# A nanobody against ribosomal protein bL21

The starting design is a nanobody that rests its CDR2 and CDR3 loops on the strands of bL21, a protein of the bacterial large ribosomal subunit.

Target sequence: MATKKKEITTAVAVIELGGKQFIVKEGDKVESEKLAAKEGDTITVKEVLLVNDGVETKVGTPYIEGASVSLKYDREALGEKVEIRKYKAKSRYRRTTGHRQTKSHLTVTGISLK

Starting nanobody: QVQLVESGGGLVQAGGSLRLSCAASGLTISLYNMAWFRRAPGKEREFVAAILADVDFTYYADSVKGRFTISRDHAKNTVSLQMNSLRPEDTAVYYCAADARTTSPMSLDEDGYDYWGQGTRVTVSA

Structure prediction before any mutation:
Amino acid sequence: MATKKKEITTAVAVIELGGKQFIVKEGDKVESEKLAAKEGDTITVKEVLLVNDGVETKVGTPYIEGASVSLKYDREALGEKVEIRKYKAKSRYRRTTGHRQTKSHLTVTGISLK
Amino acid sequence: QVQLVESGGGLVQAGGSLRLSCAASGLTISLYNMAWFRRAPGKEREFVAAILADVDFTYYADSVKGRFTISRDHAKNTVSLQMNSLRPEDTAVYYCAADARTTSPMSLDEDGYDYWGQGTRVTVSA
């Protein structure tokens, strides 16, 4: 019965994922700190701080009860282009940690308020 | 080639207002997600406000919500931060930042931004 033409704006959410916060829309490609998931998994984020659906905004304190954002886990990849500085010394022994930061790549598939 | 230049900082009494402006050259601000950050003396840069490029959406840190308003002027190629009801704890250097990955999700952490201004100082006296 609502004949009002709905605002065309895509819904927007603010979420906490991997220890960081993001402003997301459906279809957005998100890179976060590594998550425990596998390619193809669906991840549901309940840590939703805000949702704007183009008409009104709901704000959490700090999270909106019942809100969630669904994402598809696309893949895991190394994120940092760290040291390409030494080409000769391949003796990586320096007891140090040879760790490259792994990032999770996800696509937002939906934003839900229930 | 890209340059962001902040202006409008200064000294103001608590309860007062200031309007900061960020002028961009080498980029068209309507195509970029834009944000304001600030760094208080002895602290890390923290998020203040964001405005998205392709949708009519703004977001604010809890500490400034209701007092600060971010806006964009396409004709002047500027982003502004209207700061009302200022408190001494708002004292900081304020930075304008742009995310070169246009129309993608914004990180609210400083490492998600490619371009930064030099900053403008805001001092709020008690």
């Amino acid at each position: 019965m609502a004949t009002k033409k709905k605002e065309i704006t895509t819904a927007v959410a603010v979420i906490e994922l991997g220890g960081k916060q993001f402003i997301v829309k459906e279809g957005d490609k998100v890179e976060s700190e590594k998550l425990a998931a596998k390619e193809g998994d669906t991840i549901t984020v309940k840590e939703v701080l805000l949702v704007n659906d183009g008409v009104e905004t709901k704000v959490g304190t700090p999270y909106i009860e019942g809100a969630s954002v669904s994402l598809k886990y696309d893949r895991e990849a190394l994120g940092e282009k760290v040291e390409i500085r030494k080409y000769k010394a391949k003796s990586r022994y320096r007891r140090t940690t040879g760790h490259r930061q792994t990032k999770s790549h996800l696509t937002v598939t939906g934003i839900s308020l229930k | 080639q890209v340059q962001l230049v902040e202006s409008g900082g200064g000294l103001v009494q608590a309860g007062g207002s200031l309007r900061l402006s960020c002028a961009a050259s080498g980029l068209t601000i309507s195509l970029y997600n834009m944000a304001w950050f600030r760094r208080a003396p002895g602290k890390e840069r923290e998020f203040v406000a964001a405005i998205l490029a392709d949708v009519d959406f703004t977001y604010y840190a809890d500490s400034v919500k209701g007092r600060f308003t971010i806006s964009r002027d396409h004709a002047k190629n500027t982003v502004s931060l209207q700061m009302n009801s200022l408190r001494p704890e708002d004292t900081a250097v304020y930075y304008c930042a742009a995310d070169a990955r246009t129309t993608s999700p914004m990180s609210l952490d400083e490492d998600g931004y490619d371009y930064w201004g030099q900053g403008t100082r805001v001092t709020v006296s008690a």

Numbering runs sequentially along each chain and follows no antibody scheme. Every structure here is a model, and every effect on binding is computed, not measured.

CDR3 lies along a target strand, where the backbones of binder M106 and L108 hydrogen-bond to target I23 and Q21. Beside it, CDR2 sets F57 and Y59 on a largely nonpolar patch made of target V12, V14, I23, L50 and N52. At the edges, binder D54 and D111 form salt bridges with target K25 and K20, respectively.

Each variant is made from the best design so far, which we call the template, and is compared with it.

## The CDR2 and CDR3 loops

We begin with D54->Q, F57->Y and P105->R. In the template, D54 pairs with target K25, F57 covers the nonpolar patch, and P105 lies against target D28, K29 and V30. The combination is expected to hurt badly, and the model finds no reliable placement for the nanobody. A new hydroxyl and a long charged side chain may both be hard to accommodate.

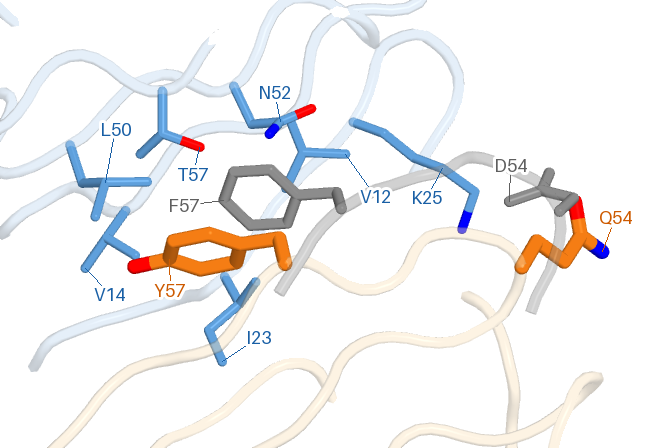
F57->Y and D54->Q are shown with old side chains in gray, new ones in orange, and target residues, including V12, I23 and K25, in blue. These views use one predicted model apiece and draw its polar contacts as dashes; the text follows the consensus of the predictions, so the two can differ.

Next come L52->S, P105->N and S107->R, at residues touching target I23, D28 through V30, and F22, respectively. This variant is computed to be strongly unfavorable, with no dependable pose. Each change adds polarity or charge at a packing contact, which plausibly makes burial more costly.

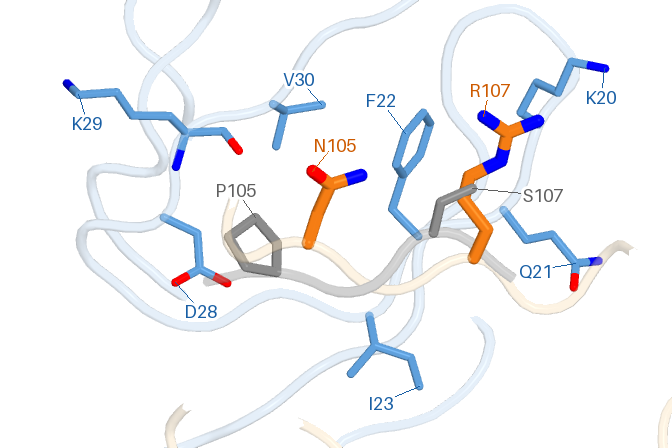
P105->N and S107->R appear with target F22, D28, K29 and V30.

Now take T103->G and S107->P, where T103 only grazes target D28 and S107 rests on target F22. The pair is expected to help, and it becomes the template. G103 makes a backbone hydrogen bond with target K29, while P107 keeps the F22 contact. Removing the branched threonine may let the backbone approach more closely, though neither change is tested alone.

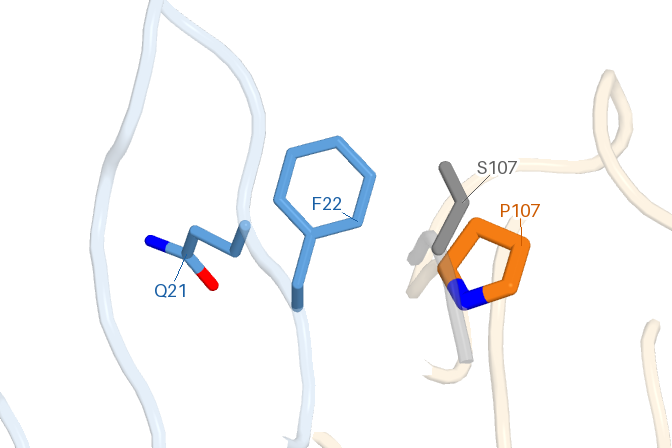
S107->P is shown beside target Q21 and F22.

The following variant combines V55->I, G103->S and P107->S. V55 leans on target K25, G103 bonds to target K29, and P107 meets target F22. The result is computed to be unfavorable. I55 leaves K25 and just brushes target V12, S103 lacks the backbone bond, and S107 still meets F22. Either lost contact could contribute, and the template stays.

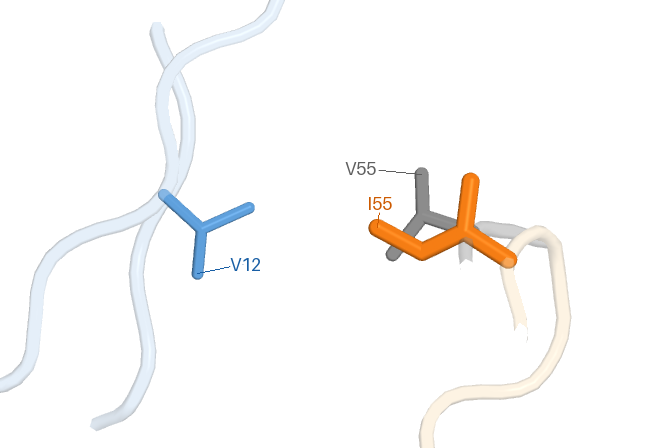
V55->I is shown near target V12, with the old binder laid onto the new pose.

What about P105->V, M106->F and L108->N? P105 now sits among target F22, V24, D28 and V30, while M106 and L108 pair with the target strand and pack against I23. These changes are expected to hurt severely, and no trustworthy pose emerges. Backbone pairing probably depends on side chains that fit beside it, and asparagine replaces leucine's nonpolar surface poorly.

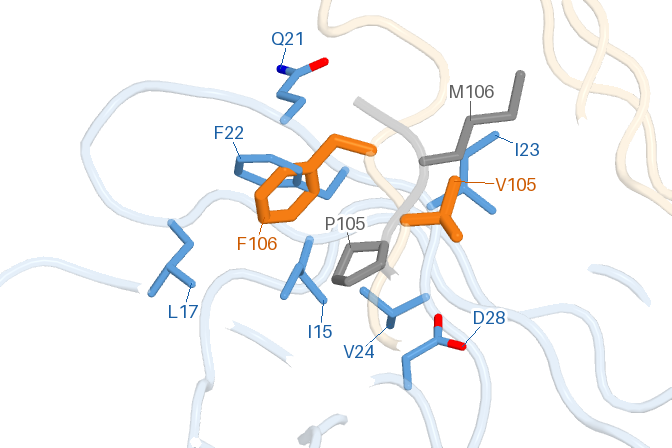
P105->V and M106->F are laid onto the template's pose near target F22, I23 and V24.

## The nonpolar patch and its charged borders

A50->Y and Y59->F alter an alanine that skims target I23 and a tyrosine lying on target V14 and L50. Together they are computed to be highly unfavorable, leaving the binding mode uncertain. A ring may crowd the space around binder position 50, though the missing hydroxyl at 59 could also matter.

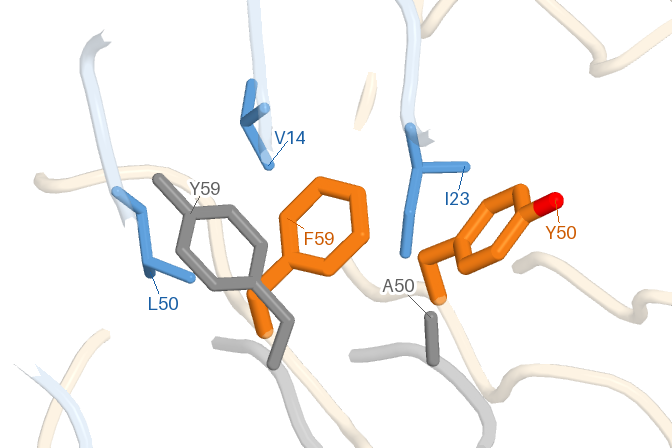
Y59->F and A50->Y appear with target V14, I23 and L50.

Consider D54->N, F57->V and S104->E. D54 pairs with target K25, F57 spans the patch, and S104 lightly touches target D28 and K29. This set is expected to hurt greatly, and the model cannot settle on a complex. Valine likely covers too little of the patch, and glutamate brings negative charge near D28.

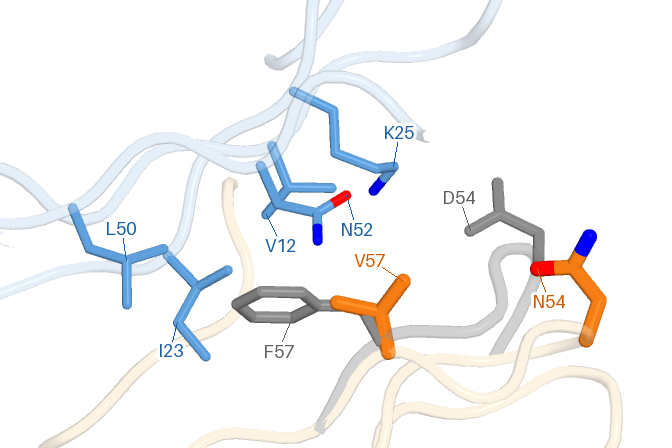
F57->V and D54->N are overlaid on the template's pose by target V12, I23, K25 and L50.

With D54->W and P105->E, we change the partner of target K25 and the proline between target F22 and D28. The outcome is computed to be very unfavorable, without a credible pose. One reading is that glutamate suits neither its nonpolar neighbors nor the acidic D28, while tryptophan adds awkward bulk.

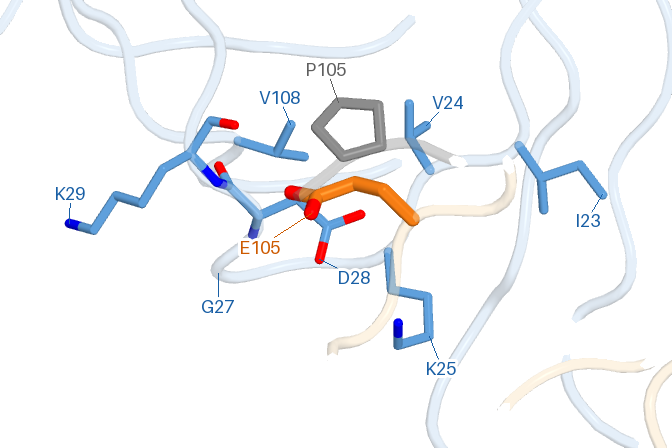
P105->E is placed on the template's pose near target V24, D28 and K29.

Then we have S104->D, L108->Q and D109->N. S104 brushes target D28 and K29, L108 lies against target Q21 and I23, and D109 has a salt bridge to target K20 in this template. The trio is expected to hurt substantially. There is no reliable structure to inspect, but losing both a nonpolar contact and a charge pair is a plausible cause.

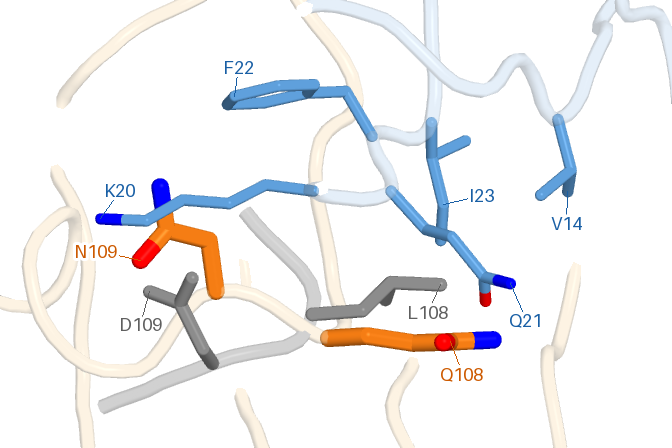
L108->Q and D109->N are laid onto the template's pose beside target K20, Q21 and I23.

Back in CDR2, A50->R, V55->K and F57->Y replace a faint contact with target I23, a contact with target K25, and the ring on the patch. This is computed to be strongly unfavorable, and the placement becomes uncertain. Arginine may be too large for its site, and the new lysine could repel K25.

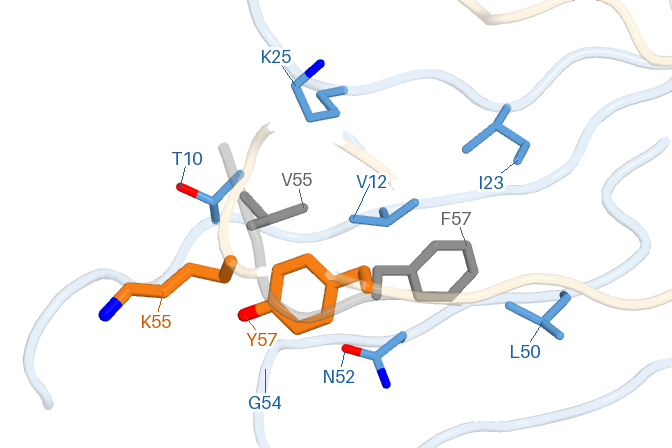
F57->Y and V55->K are superimposed on the template's pose with target V12, I23, K25 and N52.

Another variant pairs D54->Q, at the salt bridge to target K25, with Y59->L, over target V14 and L50. It is expected to hurt considerably and yields no convincing pose. Leucine is nonpolar, but it may not reproduce the reach and flat face of tyrosine.

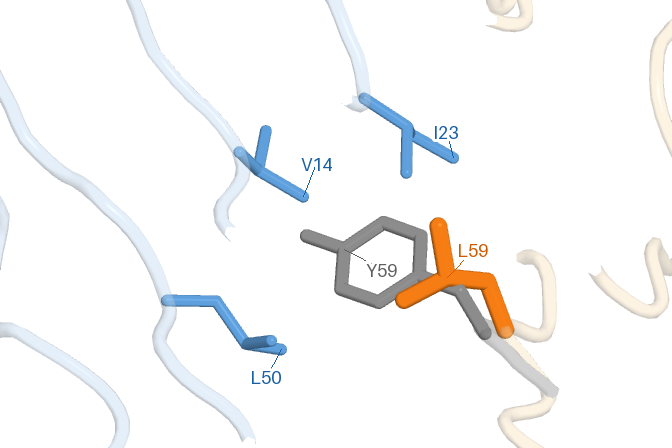
Y59->L is shown against target V14, I23 and L50.

F57->M and P105->K change the ring on the patch and the proline beside target F22 and V24. Here the effect is computed to be sharply unfavorable, with the complex poorly defined. Flexible methionine may cover the patch less well, and lysine would put a long charged chain in close quarters.

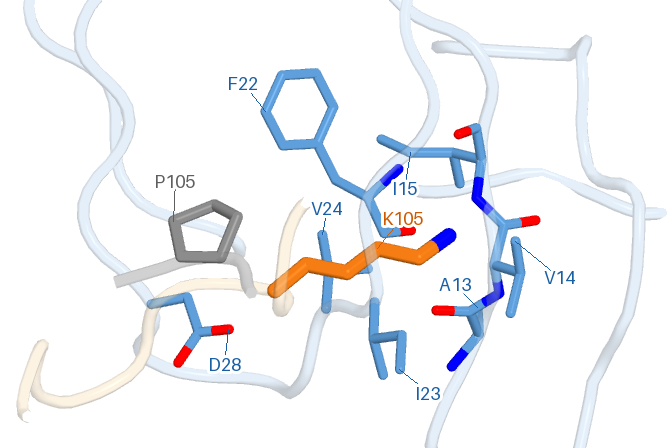
P105->K is laid onto the template's pose among target F22, V24 and D28.

## Along the target from F22 to K29

Suppose we add rings with S104->Y and P107->F, where serine grazes target D28 and K29 and proline rests on target F22. The pair is expected to hurt. Y104 now packs against K29 and F107 against F22, but binder D109 stops packing against target K20. The added bulk may disturb the loop farther along.

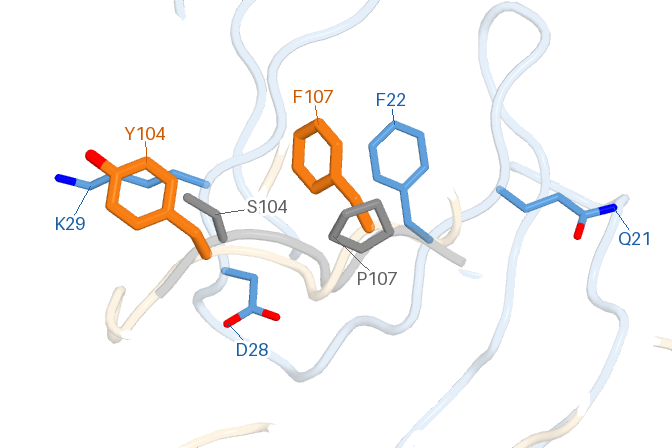
S104->Y and P107->F appear with target Q21, F22, D28 and K29.

L52->V shortens a residue touching target I23, and D54->Y replaces the partner of target K25. This variant is computed to be highly unfavorable. The pose shifts, and although V52 still reaches I23, Y54 finds no lasting contact. The altered shapes may reseat CDR2, so we cannot simply blame the lost salt bridge.

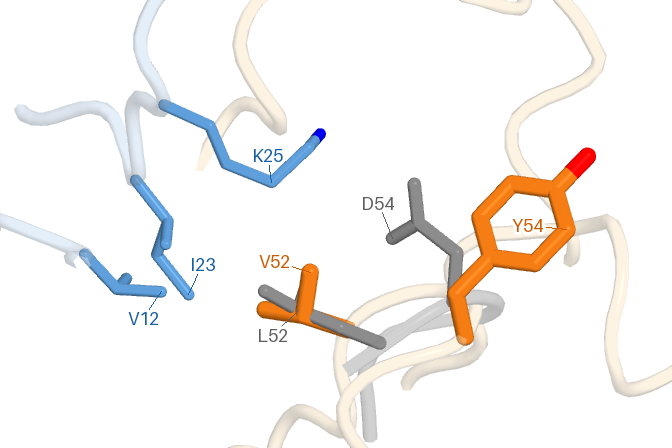
D54->Y and L52->V are shown with target V12, I23 and K25.

Now we make G103->S, P105->A and P107->S. G103 bonds to target K29, P105 sits among target F22, V24, D28 and V30, and P107 touches F22. The set is computed to be favorable, and all three changes enter the template. S103 keeps its backbone bond, S107 stays on F22, and A105 touches F22 while gaining its own backbone bond to K29.

Unlike proline, alanine has a backbone NH to donate, which may let the loop pair more fully with the strand. Both serine changes appeared earlier in an unfavorable variant, so this points toward A105 without isolating it.

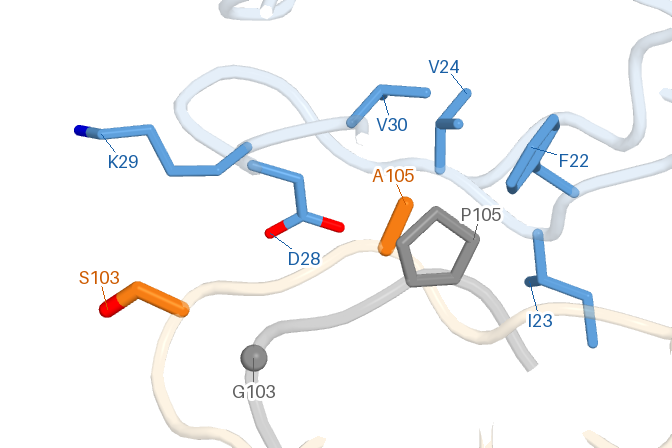
P105->A and G103->S appear beside target F22, D28, K29 and V30.

On this template, D54->G and S103->G remove the side chain paired with target K25 and that of a residue bonded to target K29. Predicted binding is essentially unchanged, so the template stays. G103 preserves the backbone bond, while G54 and binder V55 both lose touch with K25. That contact seems dispensable here, unless the changes offset each other.

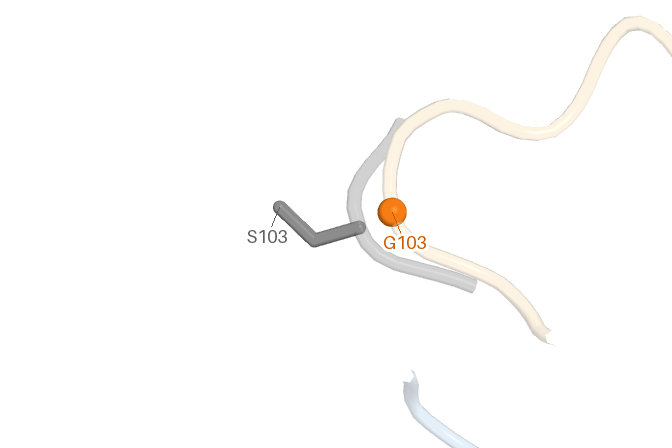
S103->G is shown with no target residue near enough to draw.

## CDR2 around target I23

L52->N, F57->M and Y59->M replace the leucine on target I23 and both rings on the patch. They are expected to hurt heavily, and no secure placement remains. A polar amide and flexible methionines probably cannot rebuild the shaped nonpolar face.

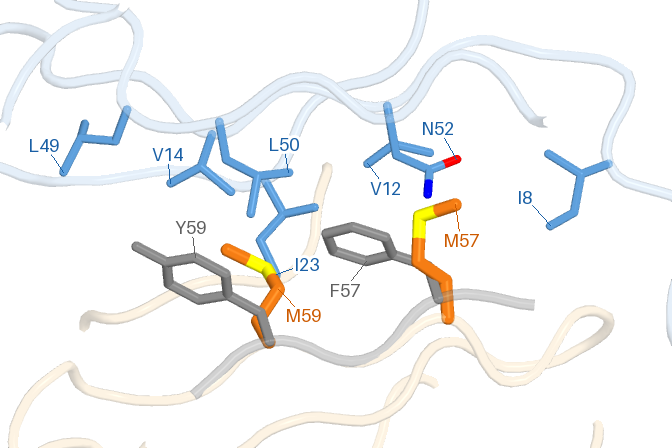
F57->M and Y59->M are overlaid on the template's pose with target V12, V14, I23 and L50.

A50->L enlarges the alanine skimming target I23, while D56->L changes a residue with no stable target contact. The variant is computed to be strongly unfavorable. Binder L50 reaches I23 and binder A105 gains target V30, but binder L52 and M106 no longer pack against I23. L56 still has no steady partner. The larger residue at 50 may be displacing its neighbors.

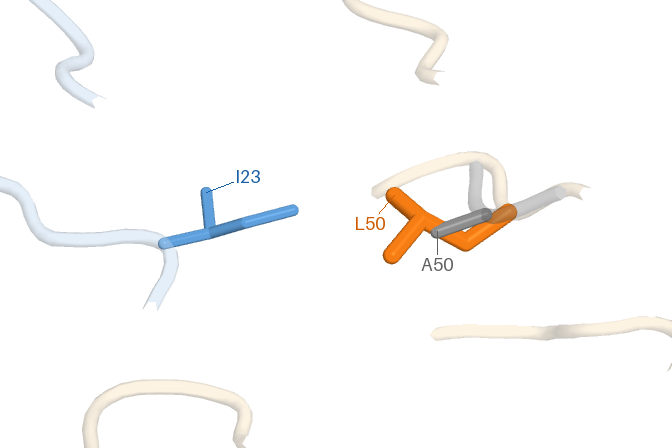
A50->L is shown next to target I23.

## The whole interface

The best design overall is the template produced by G103->S, P105->A and P107->S.

Its sequence: QVQLVESGGGLVQAGGSLRLSCAASGLTISLYNMAWFRRAPGKEREFVAAILADVDFTYYADSVKGRFTISRDHAKNTVSLQMNSLRPEDTAVYYCAADARTSSAMSLDEDGYDYWGQGTRVTVSA

Because position 107 returns to serine, it differs from the start only by T103->S and P105->A. Its interface is modeled with confidence, and its predicted binding is far better than the starting design's.

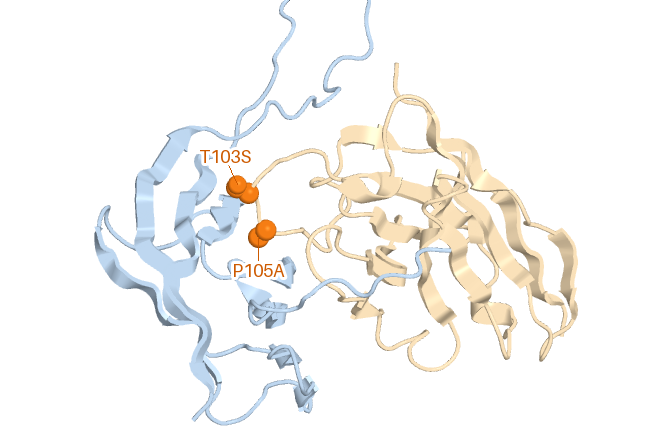
The final complex shows the target in pale blue and the binder in pale orange, with side chains that differ from the start as orange spheres.

So what does this target want? In CDR3, the predictions favor backbone pairing: binder positions 103 and 105 with target K29, M106 with target I23, and L108 with target Q21. That goes with serine or glycine at 103, alanine at 105, nonpolar side chains at 106 and 108, and compact serine or proline at 107. Acidic D109 and D111 remain beside target K20.

In CDR2, they favor a shaped nonpolar face, with leucine at 52, phenylalanine at 57, tyrosine at 59, and a small alanine at 50 that leaves room around target I23. The contacts of binder D54 and V55 with target K25 look less essential.

Since every variant carries several changes, the warnings are inferences. The predictions argue against bulk at binder position 50, large or polar residues at 105, polar replacements at 108, rings added together at 104 and 107, and giving up the aromatic side chains that cover the patch.